# Substitutions in a minibinder against an insulinase family protein from Planctomycetota

Target sequence: MAAAASSIIAVSGRVDAAELEEALETLLGGWRGLAEEPTPASAPPRGYDHIEDETNQVQIVLMHDAPAEPSEDAVLERLAVRVLSGGMSSRLFTEVREKRGLCYSVHARYSTDRDFGLVSASVGTQPDRAQESLDVLVSEMQRLSTPEGKITPEEFRRAVAGLKSGLVFSGESTDARASAAAHDLFRLGRPRSLAEIAAEIDAVTLDRLNAYVASRQMGRVTVQTLGPEALTVPASIR

Starting minibinder: GFDIRLGSLKEGNHVYFILRVHDLDTGRIKYWVNEEPVDPDVTDAELTAEKEEIAAFLESELAKRGINQKITVVN

Backbone model:
């Protein structure tokens, strides 16, 4: 019970999440508890970090800056990420998994808070395909900003339909509606009606979205890999 | 650390009070939500006063349990 016991005793003067949650559940017994996916409180360290592991399932994560929720660009980034990762017709699924067979899984997610926004893209793959998976992932994310990689009308229509479908689903229950309103309240400092959100989506034109992605900058990039060997990070995102 | 916020959303003749706990070390977020009837003419100032009352109550009761946490009221 030497150093470990001392660390435990020092922590006894701190509140952990379980103690706080239990106290709140007791004090707020008539309230309904809801949870959502974790949102990072701050940007991850930039650069490349590799964790060596003899696994046959290599994990690759690329993360870059994105608009915070209050930005006028947030809806544009959300649509762009749906083009990249919004289903089996999306670019990352098509180019990394379907056409090239490089991975078990590939997806991207846009996470926001009041002062912070982040896109994360991840790939699960085999060691002998890991380098190509990273290269194709980076290439596809960068291609979005090129003339050759502009969002097509069909891609745009599917992305808009996908966002609006999620919005309709959110409006179908009291809990879902409360969750959506809470998201806006704490991230924007004001609630939006579902009609306002739908109107914001509908106001986006393909030309405006393509102007946005042409100027889109990843900013500082984080790459993390877990597997038997470190990978070479493409120079274009260092 | 934790970022704990209390907010409200008025919808017609009722209001949602929402407590958000954000664990800054893990990123986990949990809400507690309560819906109450309210006079449709309730003012923003009256809702803020009620949120401040709830926050003060929670801070006091948590402190009795040895938990010292600030709850920020959001308007």
């Amino acid at each position: 019970m030497a150093a470990a016991a001392s660390s435990i005793i020092a922590v006894s003067g701190r509140v952990d999440a379980a103690e706080l949650e239990e106290a709140l559940e007791t004090l707020l017994g008539g309230w309904r508890g809801l949870a959502e996916e974790p949102t990072p409180a701050s940007a991850p360290p930039r650069g490349y970090d590799h964790i060596e592991d003899e696994t046959n399932q290599v994990q690759i994560v690329l993360m870059h800056d994105a608009p915070a929720e209050p930005s006028e660009d947030a809806v544009l980034e959300r649509l762009a990420v749906r083009v990249l990762s919004g289903g089996m017709s999306s670019r990352l699924f098509t180019e990394v998994r379907e056409k090239r067979g490089l991975c078990y899984s590939v997806h991207a997610r846009y996470s926001t808070d009041r002062d912070f926004g982040l896109v994360s893209a991840s790939v699960g793959t085999q060691p002998d395909r890991a380098q190509e998976s990273l290269d194709v992932l980076v290439s596809e994310m960068q291609r979005l900003s090129t003339p050759e990689g502009k969002i097509t009308p069909e891609e745009f229509r599917r992305a808009v339909a996908g966002l609006k479908s999620g919005l309709v689903f959110s409006g179908e229950s009291t809990d879902a509606r409360a969750s959506a309103a809470a998201h806006d309240l704490f991230r924007l400092g004001r609630p939006r009606s579902l009609a306002e959100i739908a109107a914001e989506i509908d106001a986006v034109t393909l030309d405006r979205l393509n102007a946005y992605v042409a100027s889109r900058q990843m900013g500082r990039v984080t790459v993390q890999t877990l597997g038997p060997e470190a990978l070479t990070v493409p120079a274009s995102i260092r | 650390g934790f970022d704990i916020r209390l907010g409200s959303l008025k919808e017609g003749n009722h209001v949602y009070f929402i407590l958000r706990v954000h664990d800054l070390d893990t990123g986990r977020i949990k809400y507690w939500v309560n819906e109450e009837p309210v006079d449709p003419d309730v003012t923003d100032a009256e809702l803020t006063a009620e949120k401040e009352e709830i926050a003060a109550f929670l801070e006091s009761e948590l402190a009795k349990r040895g938990i010292n946490q600030k709850i920020t009221v959001v308007n």

All structures were predicted, and each effect comes from comparing computed interface scores rather than from measurement.

## The binder's second and third strands

Variant 1 combined p.Arg20Gln and p.Tyr31Phe, and it scored above the starting design. On the binder's second strand, Arg20 had formed a salt bridge with target Asp113 but also lay near the like-charged target Arg187. Gln20 kept the packing on target Phe186 and hydrogen-bonded to its backbone. On the third strand, Phe31 lost the tyrosine's hydrogen bonds to target Glu36 and Arg187 while retaining contact with Leu34, Ala182 and Phe186. Relief of charge repulsion may have helped, although the substitutions were not tested separately. Both were carried forward, making this design the incumbent, the best so far.

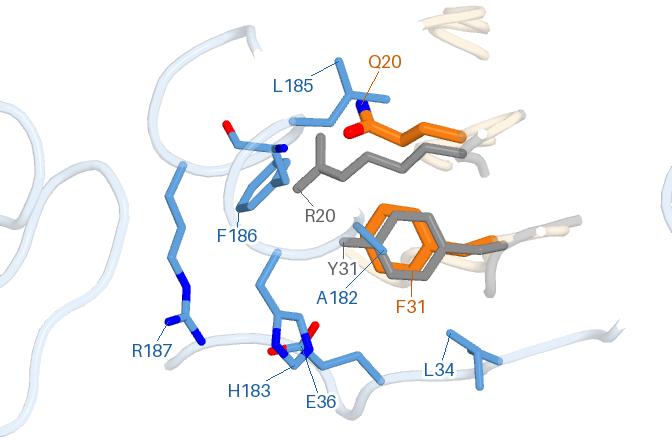
Substitutions p.Tyr31Phe and p.Arg20Gln near target Leu34, Ala182, Phe186 and Arg187, with old side chains in gray, new ones in orange and target residues in blue. In every panel, a dashed line is a polar contact in that particular model; the description keeps to bonds found in a majority of the models.

Variant 2 introduced p.Ile18His, p.His22Tyr and p.Ile67Trp, and scored far below the incumbent, with no reliable binding arrangement predicted. Binder Ile18 had rested on a nonpolar patch of target Ala181, Ala182, Leu185 and Pro191, which a polar imidazole may have suited poorly. Binder His22 had touched target Phe186, and the loop residue Ile67 had met target Val15, Glu19 and Leu20. Larger rings at either position could also have caused crowding.

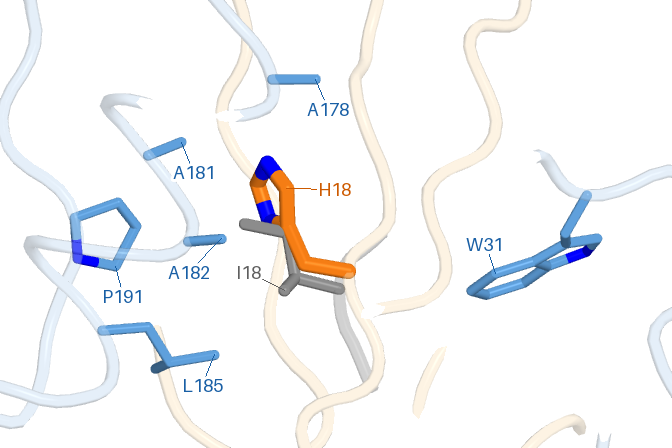
Substitution p.Ile18His beside target Ala181, Ala182, Leu185 and Pro191.

With p.Phe31Arg and p.Leu62Val, variant 3 showed a large drop in computed binding and could not be placed confidently on the target. Arginine brought a flexible, charged chain to where the binder's ring had covered target Leu34, Ala182 and Phe186. Valine shortened a side chain on the binder's helix that had reached target Leu20, Leu24 and Leu27. Both substitutions altered hydrophobic packing, so either could have been responsible.

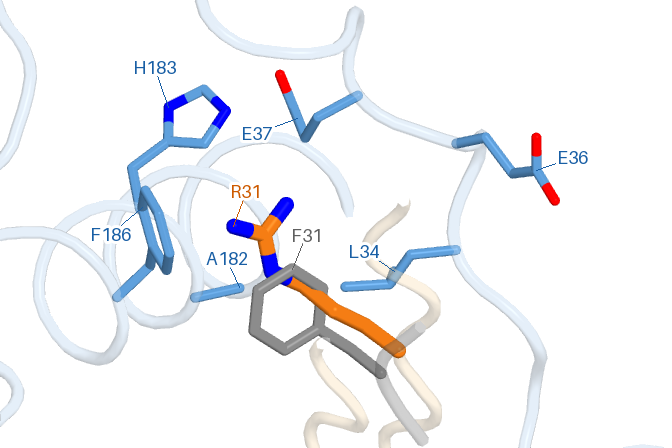
Substitution p.Phe31Arg among target Leu34, Glu36, Ala182 and Phe186.

## The target surface from Leu20 to Trp31

Variant 4 carried p.Leu9Ala, p.Trp32Ile and p.Leu62Lys. It was expected to be a much weaker binder, and no dependable complex emerged. Binder Leu9 had lain along the target loop from Pro191 to Ser193. Binder Trp32 had spanned target Glu21, Leu24, Glu25, Leu28 and Trp31, with a hydrogen bond to Glu25 that isoleucine's side chain cannot make. Lysine at binder position 62 also brought charge to a site that had faced the target's leucines. The loss could not be assigned to any one change.

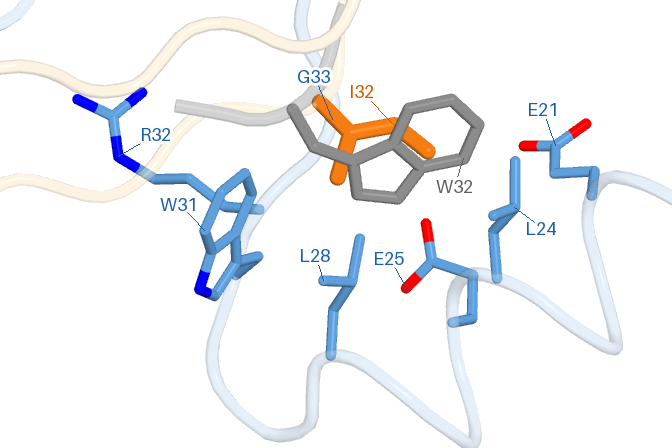
Substitution p.Trp32Ile against target Leu24, Glu25, Leu28 and Trp31.

In variant 5, p.Gly27Ser was paired with p.Leu62Ala, and the modelled interface deteriorated. Binder Gly27 had only grazed target Pro38, and serine made no persistent contact. Binder Ala62 brushed target Leu27 and no longer reached Leu20 or Leu24, making lost hydrophobic packing a plausible cause. The complex nevertheless survived with alanine, which suggested that a shorter side chain alone had not caused the collapse of the valine-containing variant 3.

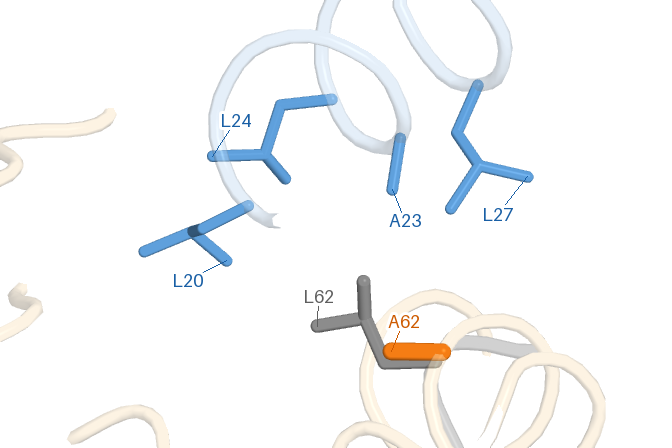
Substitution p.Leu62Ala facing target Leu20, Ala23, Leu24 and Leu27.

Variant 6 comprised p.Gly7Glu, p.Glu11Asp and p.Leu62Pro. Computed binding went down sharply, leaving no credible docked structure. Proline lacks a backbone amide hydrogen and may have distorted the binder's helix where it met the target's leucines. On the binder's first strand, Asp11 offered less reach than the glutamate that had paired with target Arg177 and the backbone of Leu194. Glu7 added bulk and charge where glycine had lightly touched target Leu185.

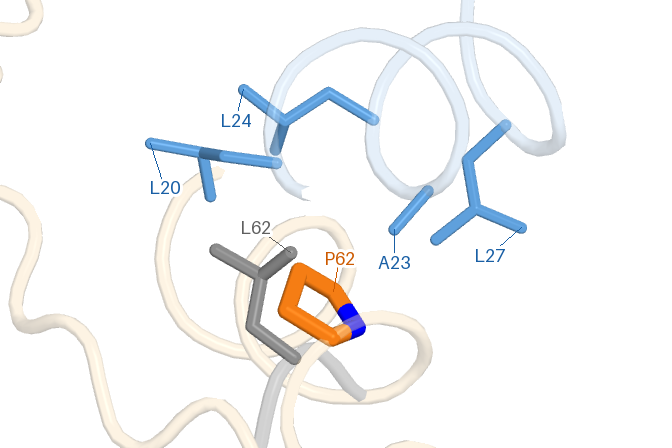
Substitution p.Leu62Pro opposite target Leu20, Leu24 and Leu27.

## The binder's third strand and the loop before it

Variant 7 brought together p.His14Lys, p.Ile29Pro and p.Phe31His, and the modelled interface improved. Binder His31 kept the backbone hydrogen bond to target Leu34 and the packing on Leu34 and Ala182. It gave up contact with target Phe186 but gained a hydrogen bond to the Ala182 backbone. Binder Pro29 still met target Phe186 and may have stiffened its loop, although the backbone bond to target Glu36 was lost.

Binder Lys14 just reached target Thr174, whereas histidine had made no lasting contact. Elsewhere, binder Arg28 formed a salt bridge with target Asp113. The individual contributions were unresolved, and all three substitutions passed into the new incumbent.

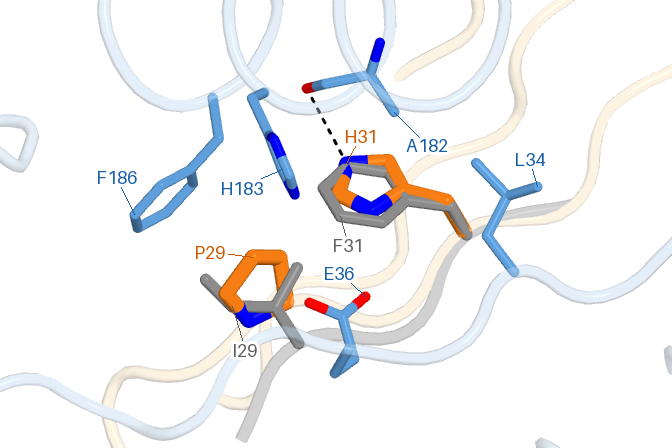
Substitutions p.Phe31His and p.Ile29Pro near target Leu34, Glu36, Ala182 and Phe186.

Variant 8, bearing p.Tyr16Asn, p.Trp32Lys and p.Glu35His, scored about level with the incumbent. Binder Lys32 lost contact with target Leu24 and Gly33 but still lay against Leu28 and Trp31, and it replaced the hydrogen bond to Glu25 with a salt bridge. A long chain with a positive tip could apparently stand in for tryptophan in this combination. Binder Asn16 kept target Ala178 but lost Arg177, while binder His35 sat more fully against target Thr174. Gains and losses may have cancelled, and the substitutions were not retained.

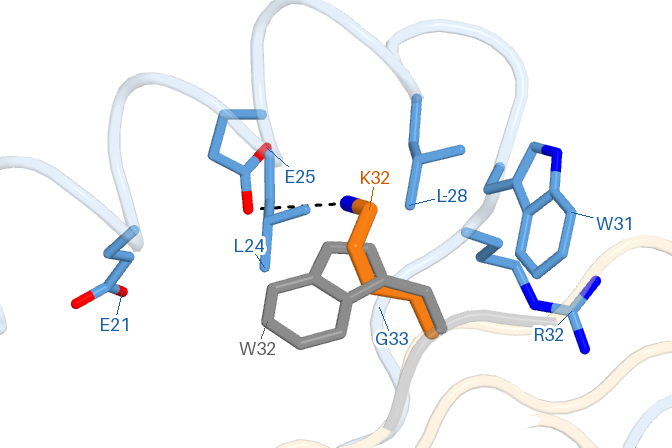
Substitution p.Trp32Lys beside target Leu24, Glu25, Leu28 and Trp31.

The substitutions in variant 9 were p.Phe2Leu, p.Arg28Thr and p.His31Gln, and the design scored far below the incumbent. Binder Gln31 preserved the backbone pairing with target Leu34 but neither packed on Ala182 nor bonded to it. Binder Thr28 lost arginine's links to target Asp113 and Thr39, only skimming Glu36 and Glu37. Binder Leu2 kept most of the phenylalanine's contacts, including target Ala17 and Leu20. The losses at positions 28 and 31 therefore seemed the likelier causes.

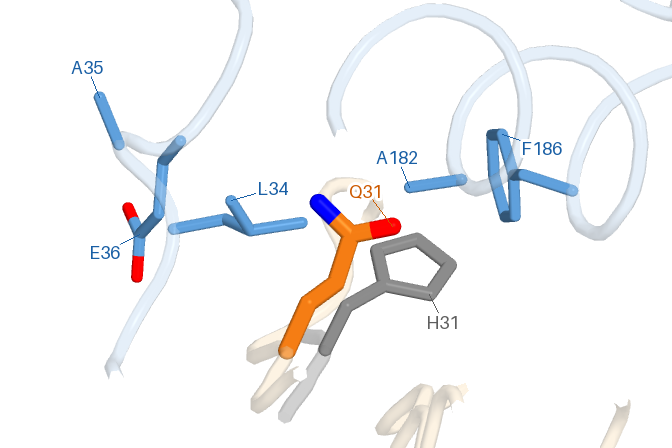
Substitution p.His31Gln near target Leu34, Glu36 and Ala182.

Variant 10 contained p.Asp25Glu, p.Arg28Ala and p.Glu61Gln, and it was expected to be a weaker binder. Binder Ala28 made no steady contact, forfeiting the salt bridge to target Asp113 and the hydrogen bond to Thr39. The longer binder Glu25 gained a salt bridge with target Arg14, and binder Gln61 stayed against target Leu27. The new ion pair apparently did not make up for the arginine's contacts.

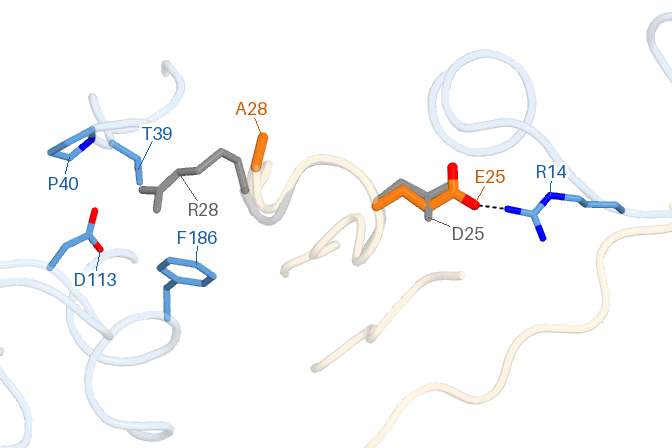
Substitutions p.Arg28Ala and p.Asp25Glu near target Arg14, Thr39 and Asp113.

## The target surface around Ala182, Phe186 and Trp31

For variant 11, with p.Gln20Ala, p.His31Tyr and p.Asn34Ser, computed binding fell steeply. Binder Ala20 lost the glutamine's packing on target Phe186 and scarcely reached Leu185. Binder Tyr31 added contact with target His183 and Phe186 but lacked the hydrogen bond to Ala182, while binder Ser34 remained on target Trp31. The salt bridge from binder Arg28 to target Asp113 also disappeared. Extra ring contact thus did not rescue a design that had probably left the Leu185 and Phe186 surface poorly covered.

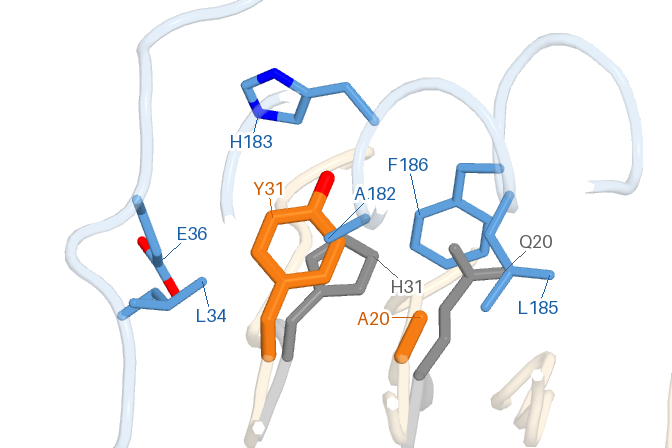
Substitutions p.His31Tyr and p.Gln20Ala near target Ala182, His183, Leu185 and Phe186.

Variant 12 combined p.Pro29Ile, p.His31Arg and p.Lys51Met, and the modelled interface deteriorated greatly. Binder Ile29 met target Phe186 as proline had, and binder position 51, on the helix, had no stable target contact with either residue. Binder Arg31 kept target Leu34 and Ala182 as neighbours but lost the hydrogen bond to Ala182. The bridge from binder Arg28 to target Asp113 was again absent. As in variant 3, arginine may have fitted this site less well than a compact ring.

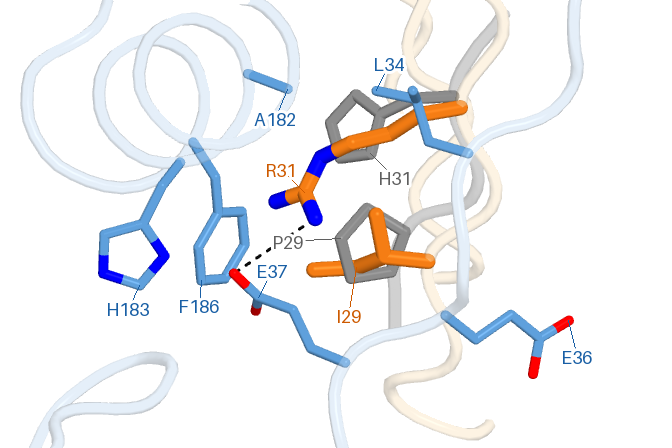
Substitutions p.His31Arg and p.Pro29Ile beside target Leu34, Ala182 and Phe186.

Variant 13 introduced p.Ile4Val, p.Ile18Arg and p.Gln20Leu. It scored far below the incumbent, and its position on the target was uncertain. Binder Arg18 put a long, charged chain where isoleucine had fitted against target Ala181, Ala182 and Leu185. This echoed the histidine of variant 2 and suggested a preference for a nonpolar residue. Binder Val4 shortened a side chain that had touched target Leu20, and binder Leu20 replaced the glutamine on target Leu185 and Phe186. Neither could be judged separately.

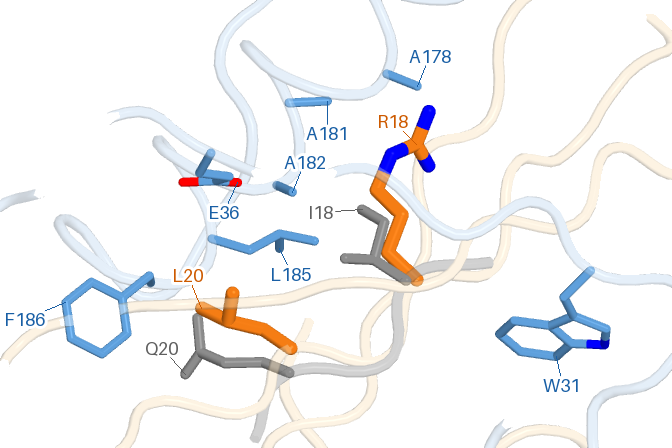
Substitutions p.Ile18Arg and p.Gln20Leu facing target Ala181, Ala182, Leu185 and Phe186.

When p.Ser8Ile and p.Asn34Asp were combined in variant 14, computed binding went down. Binder Ile8, like serine, made only glancing contact with target Pro191, and binder Asp34 lay on target Trp31 as asparagine had. A negative charge beside the indole ring may have been unfavorable, but the contacts did not explain the decline.

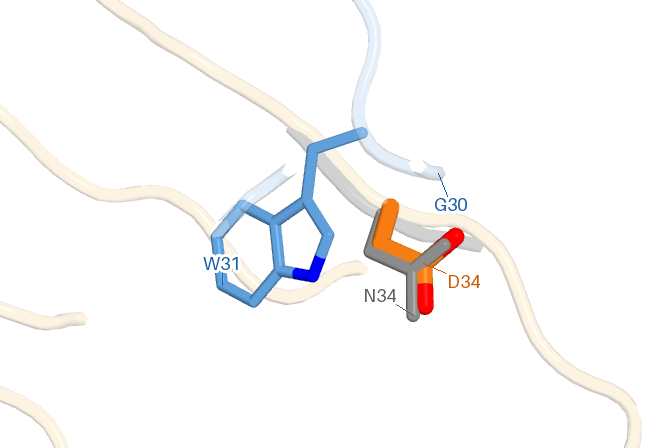
Substitution p.Asn34Asp beside target Gly30 and Trp31.

Variant 15 carried p.Pro29Ile, p.His31Lys and p.Asn34Gln and was expected to bind much more weakly. Binder Ile29 and Gln34 maintained the contacts with target Phe186 and Trp31, respectively. Binder Lys31 retained the pairing with target Leu34 but lost the hydrogen bond to Ala182, and the salt bridge between binder Arg28 and target Asp113 was missing. The pattern resembled variant 12. Since both removed Pro29 and put a long, basic residue at position 31, those effects remained entangled.

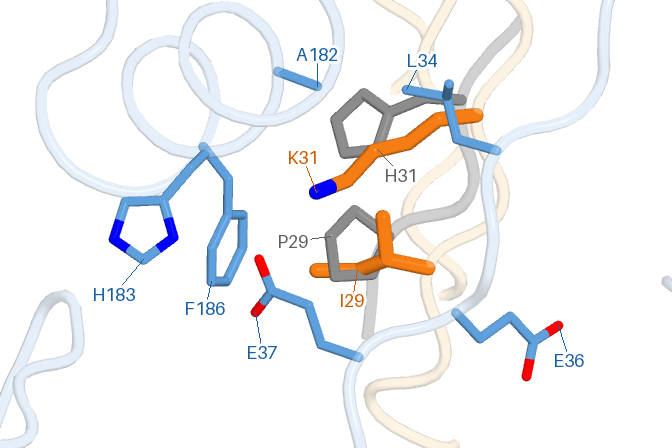
Substitutions p.His31Lys and p.Pro29Ile near target Leu34, Ala182 and Phe186.

Variant 16 comprised p.Glu11Ser, p.Gln20Trp and p.Val33Thr. It scored far lower than the incumbent and yielded no trustworthy complex. Serine at binder position 11 could not reproduce the salt bridge with target Arg177. Binder Thr33 introduced a hydroxyl where valine had packed on target Leu34 and Ala178 while pairing with the Arg32 backbone. Binder Trp20 may also have been too bulky for its place against target Leu185 and Phe186.

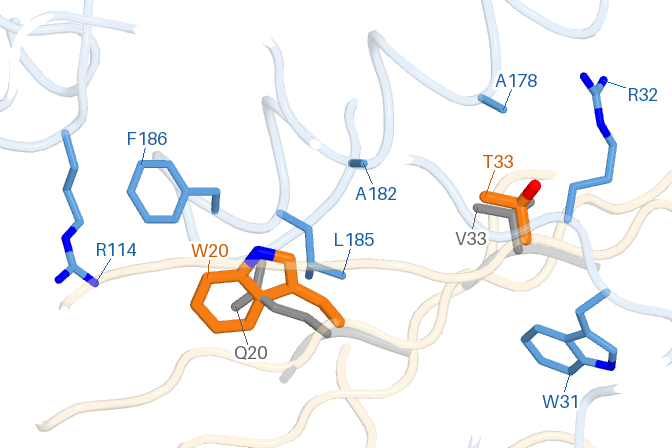
Substitutions p.Gln20Trp and p.Val33Thr near target Arg32, Ala178, Leu185 and Phe186.

With p.Gln20Phe, p.Glu35Pro and p.Phe57Glu, variant 17 was expected to be a stronger binder. Binder Phe20 covered target Leu185 and Phe186, as glutamine had, but with a nonpolar ring that plausibly matched them better. Binder Pro35 settled on target Thr174, which glutamate had only grazed. Binder position 57, on the helix, had no persistent target contact before or after. The hydrogen bond from binder His31 to target Ala182 vanished, so it was evidently not essential. No substitution could be credited alone, and all three entered the incumbent.

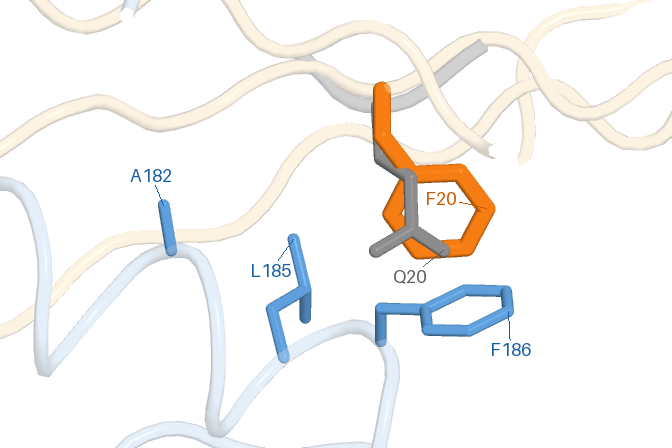
Substitution p.Gln20Phe against target Ala182, Leu185 and Phe186.

## The binder's first strand and the start of the second

Variant 18 introduced p.Phe2Glu, p.Leu6Ala and p.Lys14Tyr, and computed binding dropped heavily, with no well-defined complex predicted. Binder Glu2 placed a charge where phenylalanine had covered target Ala17 and Leu20. Binder Ala6 truncated the leucine that had rested on target Trp31, and binder Tyr14 replaced a lysine that was by then hydrogen-bonded to target Thr174. Weakened hydrophobic anchoring of the first strand was a reasonable, though unproven, explanation.

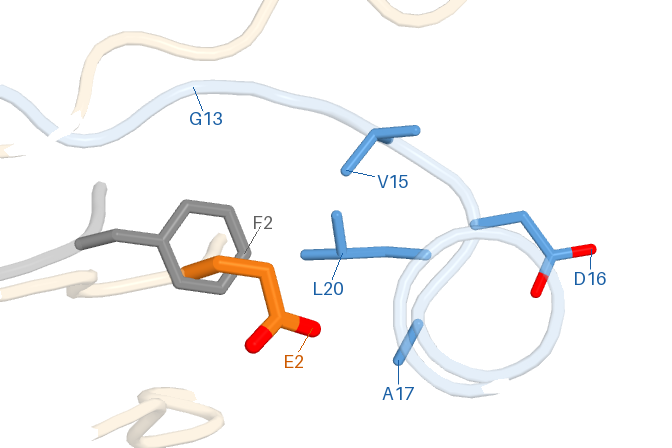
Substitution p.Phe2Glu near target Val15, Asp16, Ala17 and Leu20.

## The whole interface

Variant 17 was the best design overall. It scored far above the starting design, and its interface was predicted with confidence. Relative to the start, it carried p.His14Lys, p.Arg20Phe, p.Ile29Pro, p.Tyr31His, p.Glu35Pro and p.Phe57Glu.

Final sequence: GFDIRLGSLKEGNKVYFILFVHDLDTGRPKHWVNPEPVDPDVTDAELTAEKEEIAAELESELAKRGINQKITVVN

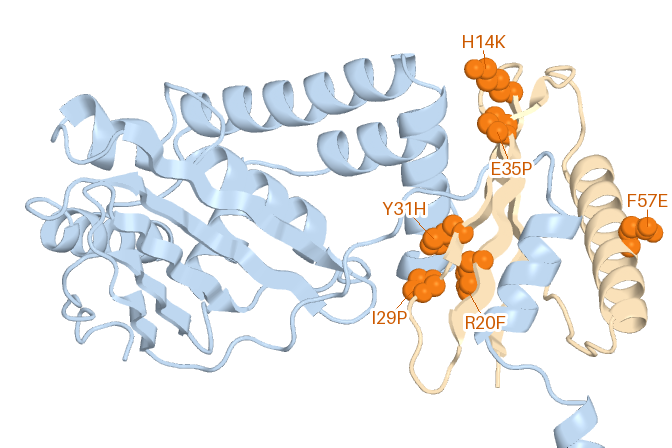
The whole final complex, with the target in pale blue, the binder in pale orange and side chains that differ from the start as orange spheres.

Although every variant changed several residues at once, the predictions favored a consistent pattern. One hydrophobic target surface, around Leu20, Leu24, Leu27 and Trp31, was covered by binder Phe2, Ile4, Leu6, Phe17, Leu62 and Ile67. Another, from target Ala181 to Phe186, suited binder Ile18 and Phe20, with Pro29 alongside. Binder His31 and Val33 paired with the backbone of target Leu34 and Arg32, and position 31 fared best with a compact ring, histidine or phenylalanine. Binder position 32 accepted tryptophan or lysine, both able to lie along target Leu28 and Trp31 and bond to Glu25. The favored designs also kept salt bridges from binder Glu11 to target Arg177 and from binder Arg28 to target Asp113.

The predictions argued against polar or charged residues at binder positions 2 and 18, long flexible chains at 31, and replacement of Glu11, Arg28 or Leu62. They also disfavored designs with alanine, leucine or tryptophan at binder position 20, so hydrophobicity alone was not a sufficient guide there.